The target is an archaeal HNH endonuclease.

Target sequence: MHKYKVPRQEEKCVICDRLRESESLYCKYHRLAYERLKSGYNEWRKRKKNITWSKYLDVVYNNKYTGKWIKEVIEGIRRGKHEGKT

Starting nanobody, numbered sequentially along the chain: QVQLQESGGGLVQAGGSLRLSCAASGSISSIDIMGWYRQAPGKEREFVAAIFSGGGTAYADSVKGRFTISRDNAKNTVYLQMNSLKPEDTAVYYCAVDLVLRIGDLYWGQGTQVTVSS

Predicted starting complex, target first:
Amino acid sequence: MHKYKVPRQEEKCVICDRLRESESLYCKYHRLAYERLKSGYNEWRKRKKNITWSKYLDVVYNNKYTGKWIKEVIEGIRRGKHEGKT
Amino acid sequence: QVQLQESGGGLVQAGGSLRLSCAASGSISSIDIMGWYRQAPGKEREFVAAIFSGGGTAYADSVKGRFTISRDNAKNTVYLQMNSLKPEDTAVYYCAVDLVLRIGDLYWGQGTQVTVSS
């Protein structure tokens, strides 16, 4: 017997189709990425004390070495992109 | 220490509307996520809606098209406009926030009761 039905949308990660972790908006992969993103910001502020969260997200998002999970988290923090917008 | 104050709950007939508010105060660093969860009697707490600092939103499928989340960053306040309410929306609604400088912990309000009669 397969133990699980297809997950309902209320149980899915806000970014993807994986199940959310308990009391989280994210699945385990996007939750880990979000925590790493926040930890990185905290470290960055020790060296560049005036950097804002928004500017940090821009820098990380545009870094070619940033992993896909972190980029997906950043995309979710921002409004969806529309072709030709601002 | 962060305090969350929910308001706007109450009793409403099916098809009606309510607007919830939640203001965050206290030792607030930057708030990234503001959101709403709900818990009906005998059920687990479930996600309703969230809005991120950059304007991204997410909704549970059960509320899409009926509920709208918004925030006022200057006031550290999140709002949930609930339209076309159904008896199934009856629950205690909890505000939750995630602070950018805090790792791993959401901060929760005490909850506000929403009751939708048939």
């Amino acid at each position: 017997m397969h133990k699980y039905k297809v997950p309902r949308q209320e149980e899915k990660c806000v970014i993807c189709d994986r199940l959310r972790e308990s009391e989280s908006l994210y699945c385990k992969y996007h939750r880990l990425a979000y925590e790493r993103l926040k930890s990185g910001y905290n470290e960055w502020r020790k060296r560049k004390k005036n950097i804002t969260w928004s500017k940090y997200l821009d820098v990380v998002y545009n870094n070619k070495y940033t992993g896909k999970w972190i980029k997906e988290v950043i995309e979710g923090i921002r409004r969806g992109k529309h072709e030709g917008k601002t | 220490q962060v305090q969350l104050q929910e308001s706007g709950g109450g009793l409403v007939q099916a098809g009606g509307s309510l607007r919830l508010s939640c203001a965050a105060s206290g030792s607030i660093s930057s708030i990234d996520i503001m959101g709403w969860y709900r818990q009906a009697p005998g059920k687990e707490r479930e996600f309703v809606a969230a809005i991120f600092s950059g304007g991204g939103t997410a909704y549970a499928d059960s509320v899409k098209g009926r509920f709208t989340i918004s925030r006022d960053n200057a006031k550290n306040t999140v709002y949930l406009q609930m339209n076309s309410l159904k008896p199934e929306d009856t629950a205690v609604y909890y505000c939750a926030v995630d602070l950018v400088l805090r790792i791993g912990d959401l901060y929760w309000g005490q909850g506000t009761q929403v009751t939708v009669s048939s």

The structures and outcomes below are all computed predictions, with no experimental test behind them.

## Proline in CDR2

What does G54->P do to the nanobody? It is predicted to bind far worse. G54 forms a backbone hydrogen bond with target I77, and the variant has no reliable pose. Proline lacks a backbone NH and restricts the loop's shape, either of which could disrupt that pairing.

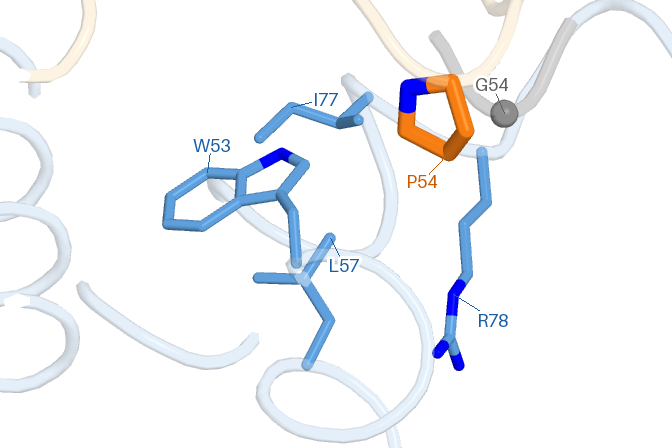
G54->P beside target W53, L57, I77 and R78, with the old residue gray, the new one orange and the target blue. Here and below, any dashes link polar atoms that lie close in one sampled model; the text follows the consensus of the predictions, so the two can differ.

## Threonines in CDR3

How does I103->T + G104->T fare? Predicted binding is worse. In the parent sequence, I103 rests against target K38 and G104 grazes target E35, while neither threonine keeps a stable contact. Losing the isoleucine's packing may matter, but the two changes cannot be separated.

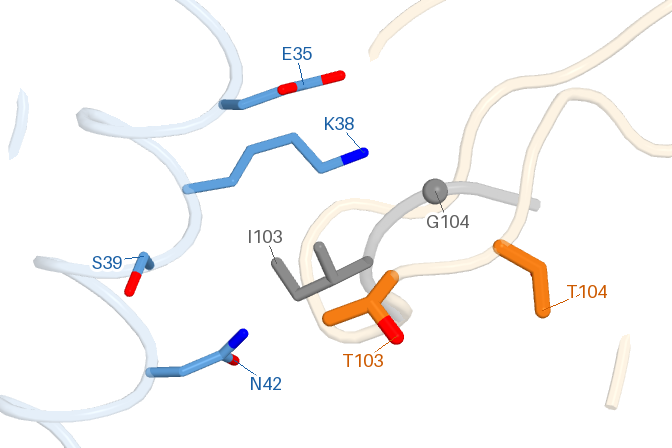
I103->T + G104->T near target E35, K38, S39 and N42.

## A ring at position 50

What about A50->Y in CDR2? This variant is predicted to bind worse. Tyrosine meets target L25, just as alanine does. CDR3 picks up contacts with target Y34 and S39, but binder G54 loses its backbone bond to target I77, suggesting that the larger side chain displaces CDR2.

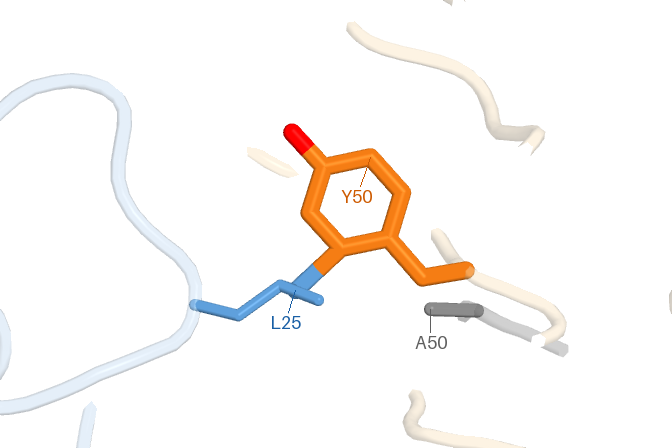
A50->Y next to target L25.

## A hydroxyl at position 52

What happens when F52->Y adds a hydroxyl in CDR2? The design is predicted to bind worse. F52 sits against target L25, Y26 and I77. Tyrosine gains a hydrogen bond to Y26 and reaches target G76, but it leaves L25, and binder G54 loses its bond to I77. The new polar contact apparently does not repay those losses.

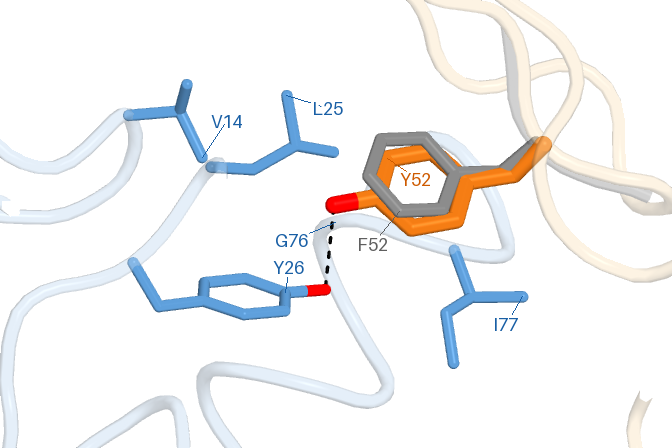
F52->Y among target V14, L25, Y26, G76 and I77.

## Replacing two glycines

How does the nanobody respond to G56->E + G104->V? It is predicted to bind far worse. Before the change, G56 in CDR2 pairs with the backbone of target I77, and G104 in CDR3 only brushes target E35. Afterward, the binder cannot be placed with confidence. A disturbed CDR2 is plausible, though either change could be responsible.

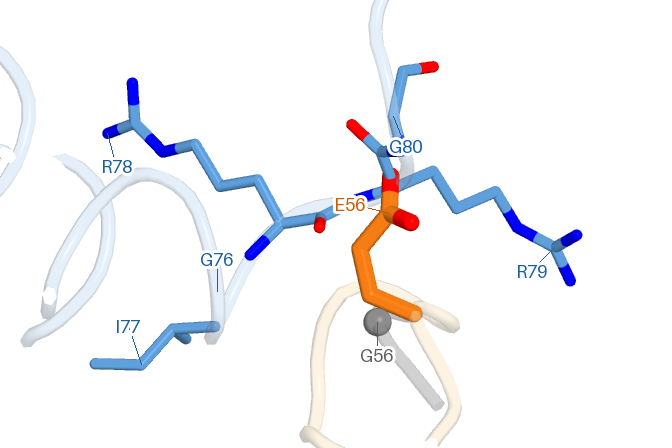
G56->E laid onto the parent sequence's pose, beside target G76 through G80.

## Hydrophobic side chains at 32 and 53

What comes of D32->V + S53->L? Predicted binding is far worse, and no dependable pose emerges. D32 in CDR1 hydrogen-bonds to target Y34 and W53, whereas S53 in CDR2 only skims target W53 and I77. Valine's side chain cannot make the aspartate's bonds, a likely cost, although the leucine may contribute too.

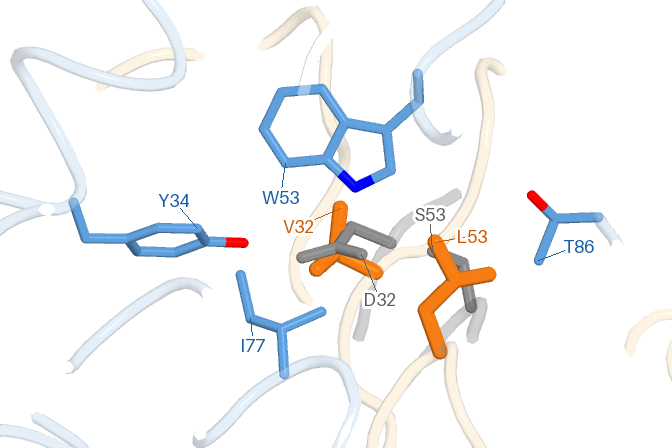
D32->V + S53->L with target Y34, W53, I77 and T86.

## Valine in CDR1

Does I33->V, a difference of one carbon, matter? Yes, the variant is predicted to bind worse. I33 touches both L25 and Y34 on the target, while valine reaches only L25. Binder D98 gains a hydrogen bond to Y34, but the hydrophobic bridge seems to be worth more.

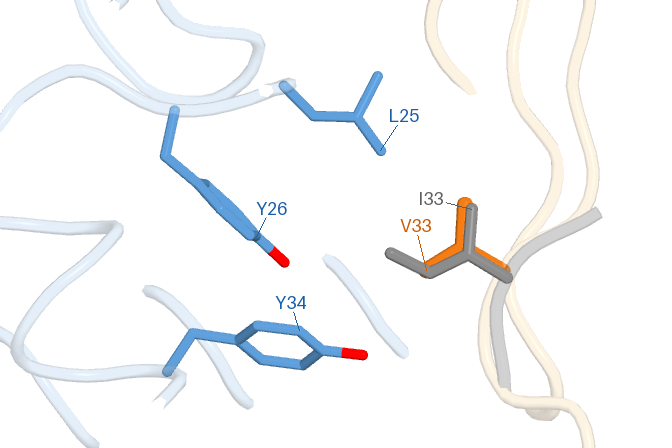
I33->V beside target L25, Y26 and Y34.

## The middle of CDR3

What is the effect of L101->I + R102->G? The design is predicted to bind about as well, and the parent sequence stays. I101 keeps the leucine's contact with target R45 but drops target Y41, while binder I103 adds target S39. Position 102 bonds to target K38 through its backbone, which glycine preserves, so the arginine side chain appears dispensable.

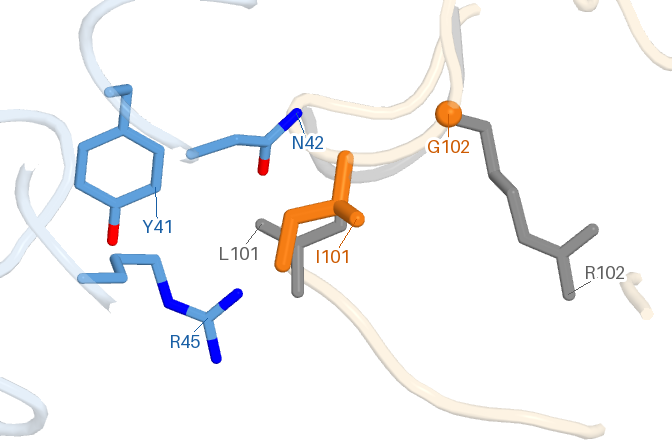
L101->I + R102->G near target Y41, N42 and R45.

## Tryptophan and lysine

Where does F52->W + I103->K lead? It is predicted to bind better, and both changes enter the parent sequence. W52 retains the phenylalanine's packing against target L25, Y26 and I77, extends to V14 and hydrogen-bonds to Y26. Unlike tyrosine, it makes that bond without giving up L25.

K103 only grazes target E35 and K38, where isoleucine lay against K38. Elsewhere, binder G55 gains a backbone bond to target I77 and binder D98 a hydrogen bond to target Y34, while binder A50 loses L25. The contacts point to the broad indole ring as the likelier contributor, but this round does not isolate it.

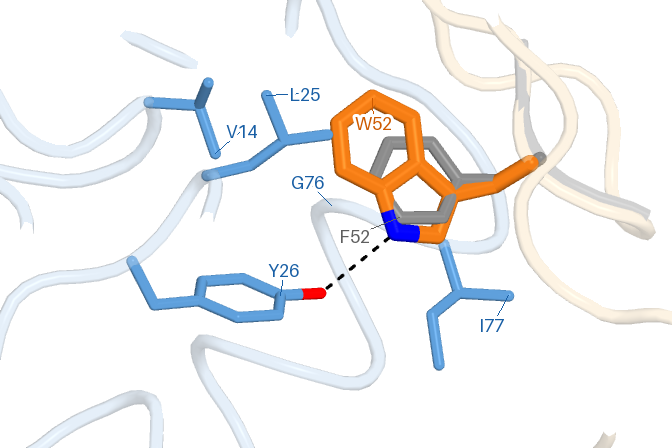
F52->W among target V14, L25, Y26, G76 and I77.

## Larger residues at 33 and 54

How does I33->F + G54->V compare with the new parent sequence? It is predicted to bind far worse. F33 keeps target L25 but loses Y34, and V54 trades the backbone bond with target I77 for packing against target S54, L57 and I77. The framework gains contacts, yet binder W52 stops packing against target Y26, and binder S53 loses a hydrogen bond to target W53. Together the changes seem to shift how the nanobody sits.

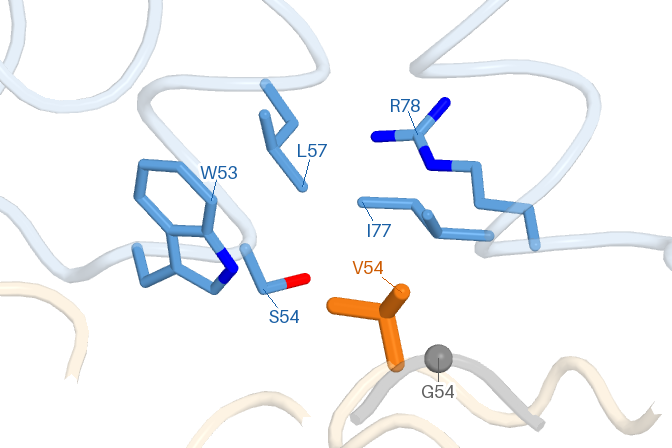
G54->V beside target W53, S54, L57, I77 and R78.

## Proline at position 58

What does A58->P do at the end of CDR2? Predicted binding becomes far worse. Alanine lies against target V14, while the proline variant yields no trustworthy pose. Proline may distort the strand leaving the loop, though there are no contacts to confirm this.

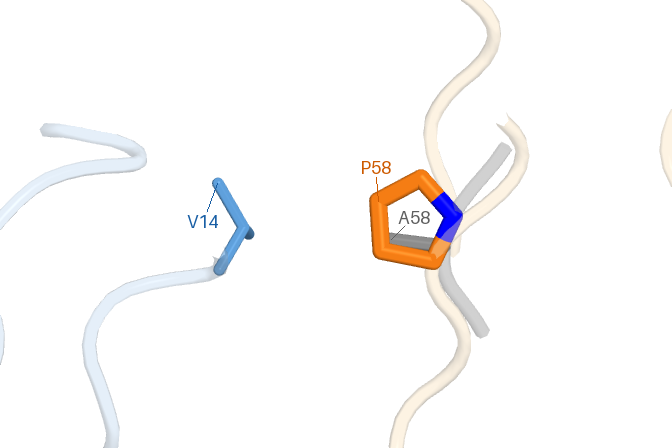
A58->P next to target V14.

## Isoleucine and glutamate

What follows from S53->I + G104->E? The pair is predicted to bind far worse. Isoleucine cannot keep the serine's hydrogen bond to target W53. E104 comes closer to target E35 than glycine does, adding packing and a backbone hydrogen bond, but it also brings two acidic residues together. Either the lost bond or charge repulsion could contribute.

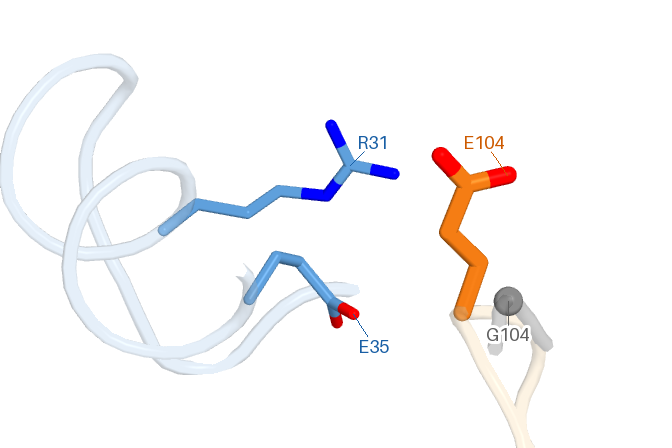
G104->E near target R31 and E35.

## Two changes in CDR2

How does W52->Y + T57->H turn out? It is predicted to bind far worse, with no convincing pose. W52 spans target V14, L25, Y26 and I77, whereas T57 hardly reaches target G80 and K81. Given tyrosine's earlier result at 52, losing the tryptophan is the natural suspect, but the histidine is not tested alone.

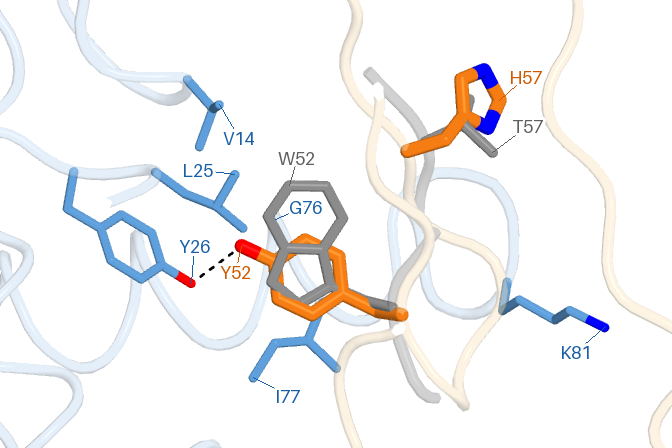
W52->Y + T57->H with target V14, L25, Y26, G76, I77 and K81.

## Tyrosine at position 104

What does G104->Y do on its own? It is predicted to bind better and joins the parent sequence. Glycine only brushes target E35 and K38. Tyrosine nestles against target S24, Y26, R31, Y34 and E35, hydrogen-bonding to S24 and the backbone of L25. A flat ring with a polar tip seems well suited to this space between loop and helix.

Binder Y37 and A50 also gain contact with target L25, and binder W108 with target E23. The gains apparently outweigh the loss of binder D32's packing against target Y34 and binder S53's bond to target W53.

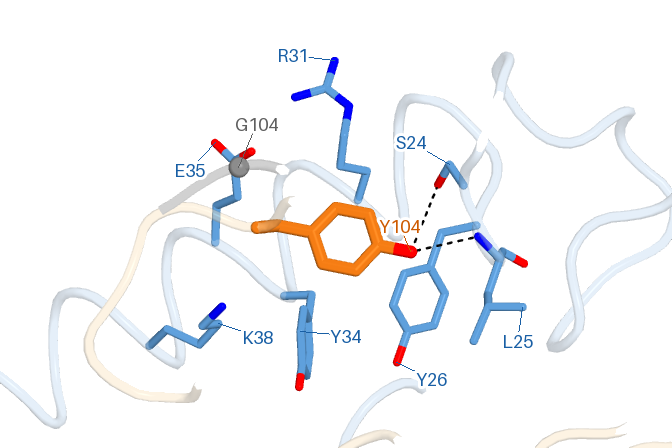
G104->Y among target S24, L25, Y26, R31, Y34, E35 and K38.

## Methionine and tryptophan in CDR3

What about R102->M + Y104->W? This design is predicted to bind far worse. M102 preserves the backbone bond to target K38, but W104 gives up the tyrosine's whole network and merely grazes K38. Binder A50 and W108 lose their contacts too, while D32 and S53 regain theirs. Since position 102 accepts glycine in an earlier round, the likelier explanation is that tryptophan does not fit the tyrosine's site.

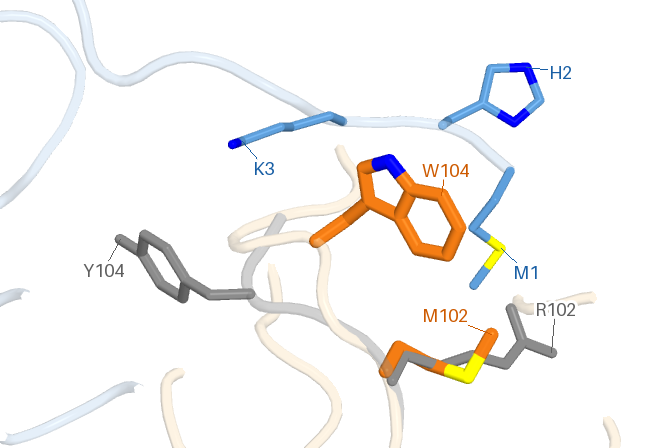
R102->M + Y104->W, with the old binder laid onto the new pose and target M1, H2 and K3 drawn.

## A ring at position 101

Does L101->F make a difference? Predicted binding is about the same, so leucine stays. Phenylalanine keeps target Y41 and R45 and adds N42, while binder D98 loses its hydrogen bond to target Y34. This face of the target helix seems to accept several hydrophobic shapes without rewarding extra size.

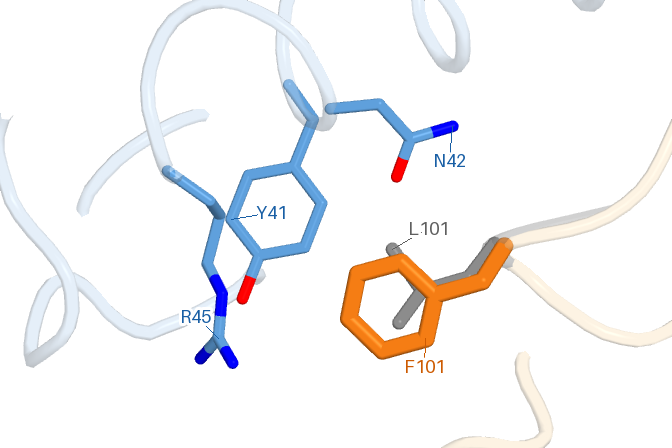
L101->F against target Y41, N42 and R45.

## Glycine in CDR1

What happens with D32->G? The variant is predicted to bind worse. Aspartate hydrogen-bonds to target Y34 and W53 and rests against W53, while glycine scarcely reaches Y34. Binder D98 gains packing against Y34, but that apparently cannot replace a hydrogen-bond acceptor facing the polar groups of those rings.

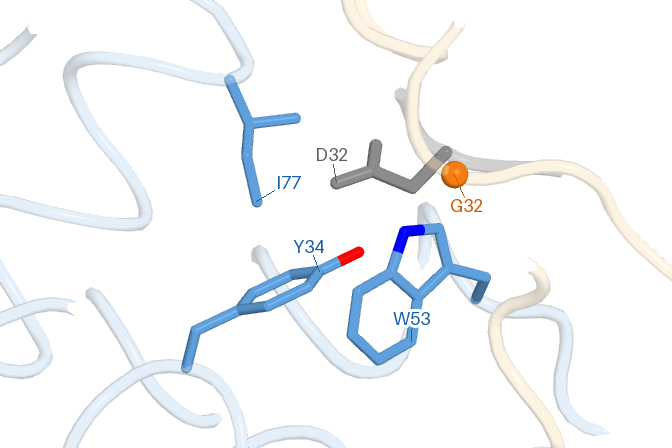
D32->G beside target Y34, W53 and I77.

## What this target wants

The best design carries F52->W + I103->K + G104->Y. It has a confidently modelled interface and is predicted to bind far better than the starting nanobody.

Final sequence: QVQLQESGGGLVQAGGSLRLSCAASGSISSIDIMGWYRQAPGKEREFVAAIWSGGGTAYADSVKGRFTISRDNAKNTVYLQMNSLKPEDTAVYYCAVDLVLRKYDLYWGQGTQVTVSS

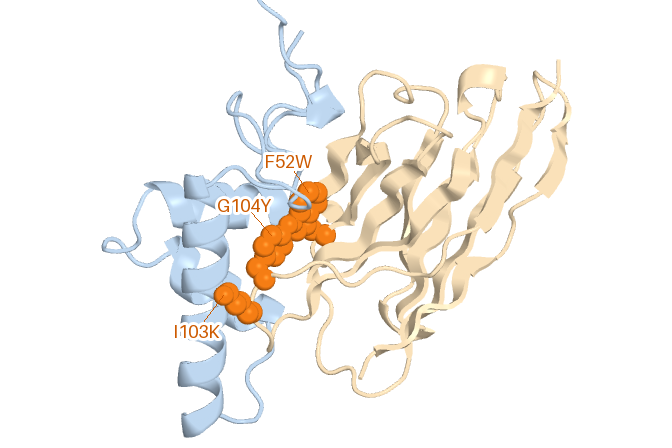
The final complex, with the target pale blue, the binder pale orange and side chains that differ from the start as orange spheres.

The predictions favor two aromatic anchors on the binder. Tryptophan at 52 covers target V14, L25, Y26 and I77, although its gain comes paired with K103. Tyrosine at 104 lies between the target's S24 to Y26 loop and the neighboring helix. Each combines packing with hydrogen bonding, and designs that put either ring in the other's place fare far worse.

Around them, the predictions favor aspartate at 32 for target Y34 and W53, isoleucine at 33 to bridge target L25 and Y34, and glycines at 54 to 56 for backbone pairing with target I77. CDR3 holds target K38 through a salt bridge from D98 and backbone bonds, with some freedom in the side chains at 101 and 102. The changes to avoid are proline at 54 or 58, tyrosine at 50, and trimming 32 or 33. Larger residues at 53, 54 and 56 also look unfavorable, though that evidence comes mostly from paired changes.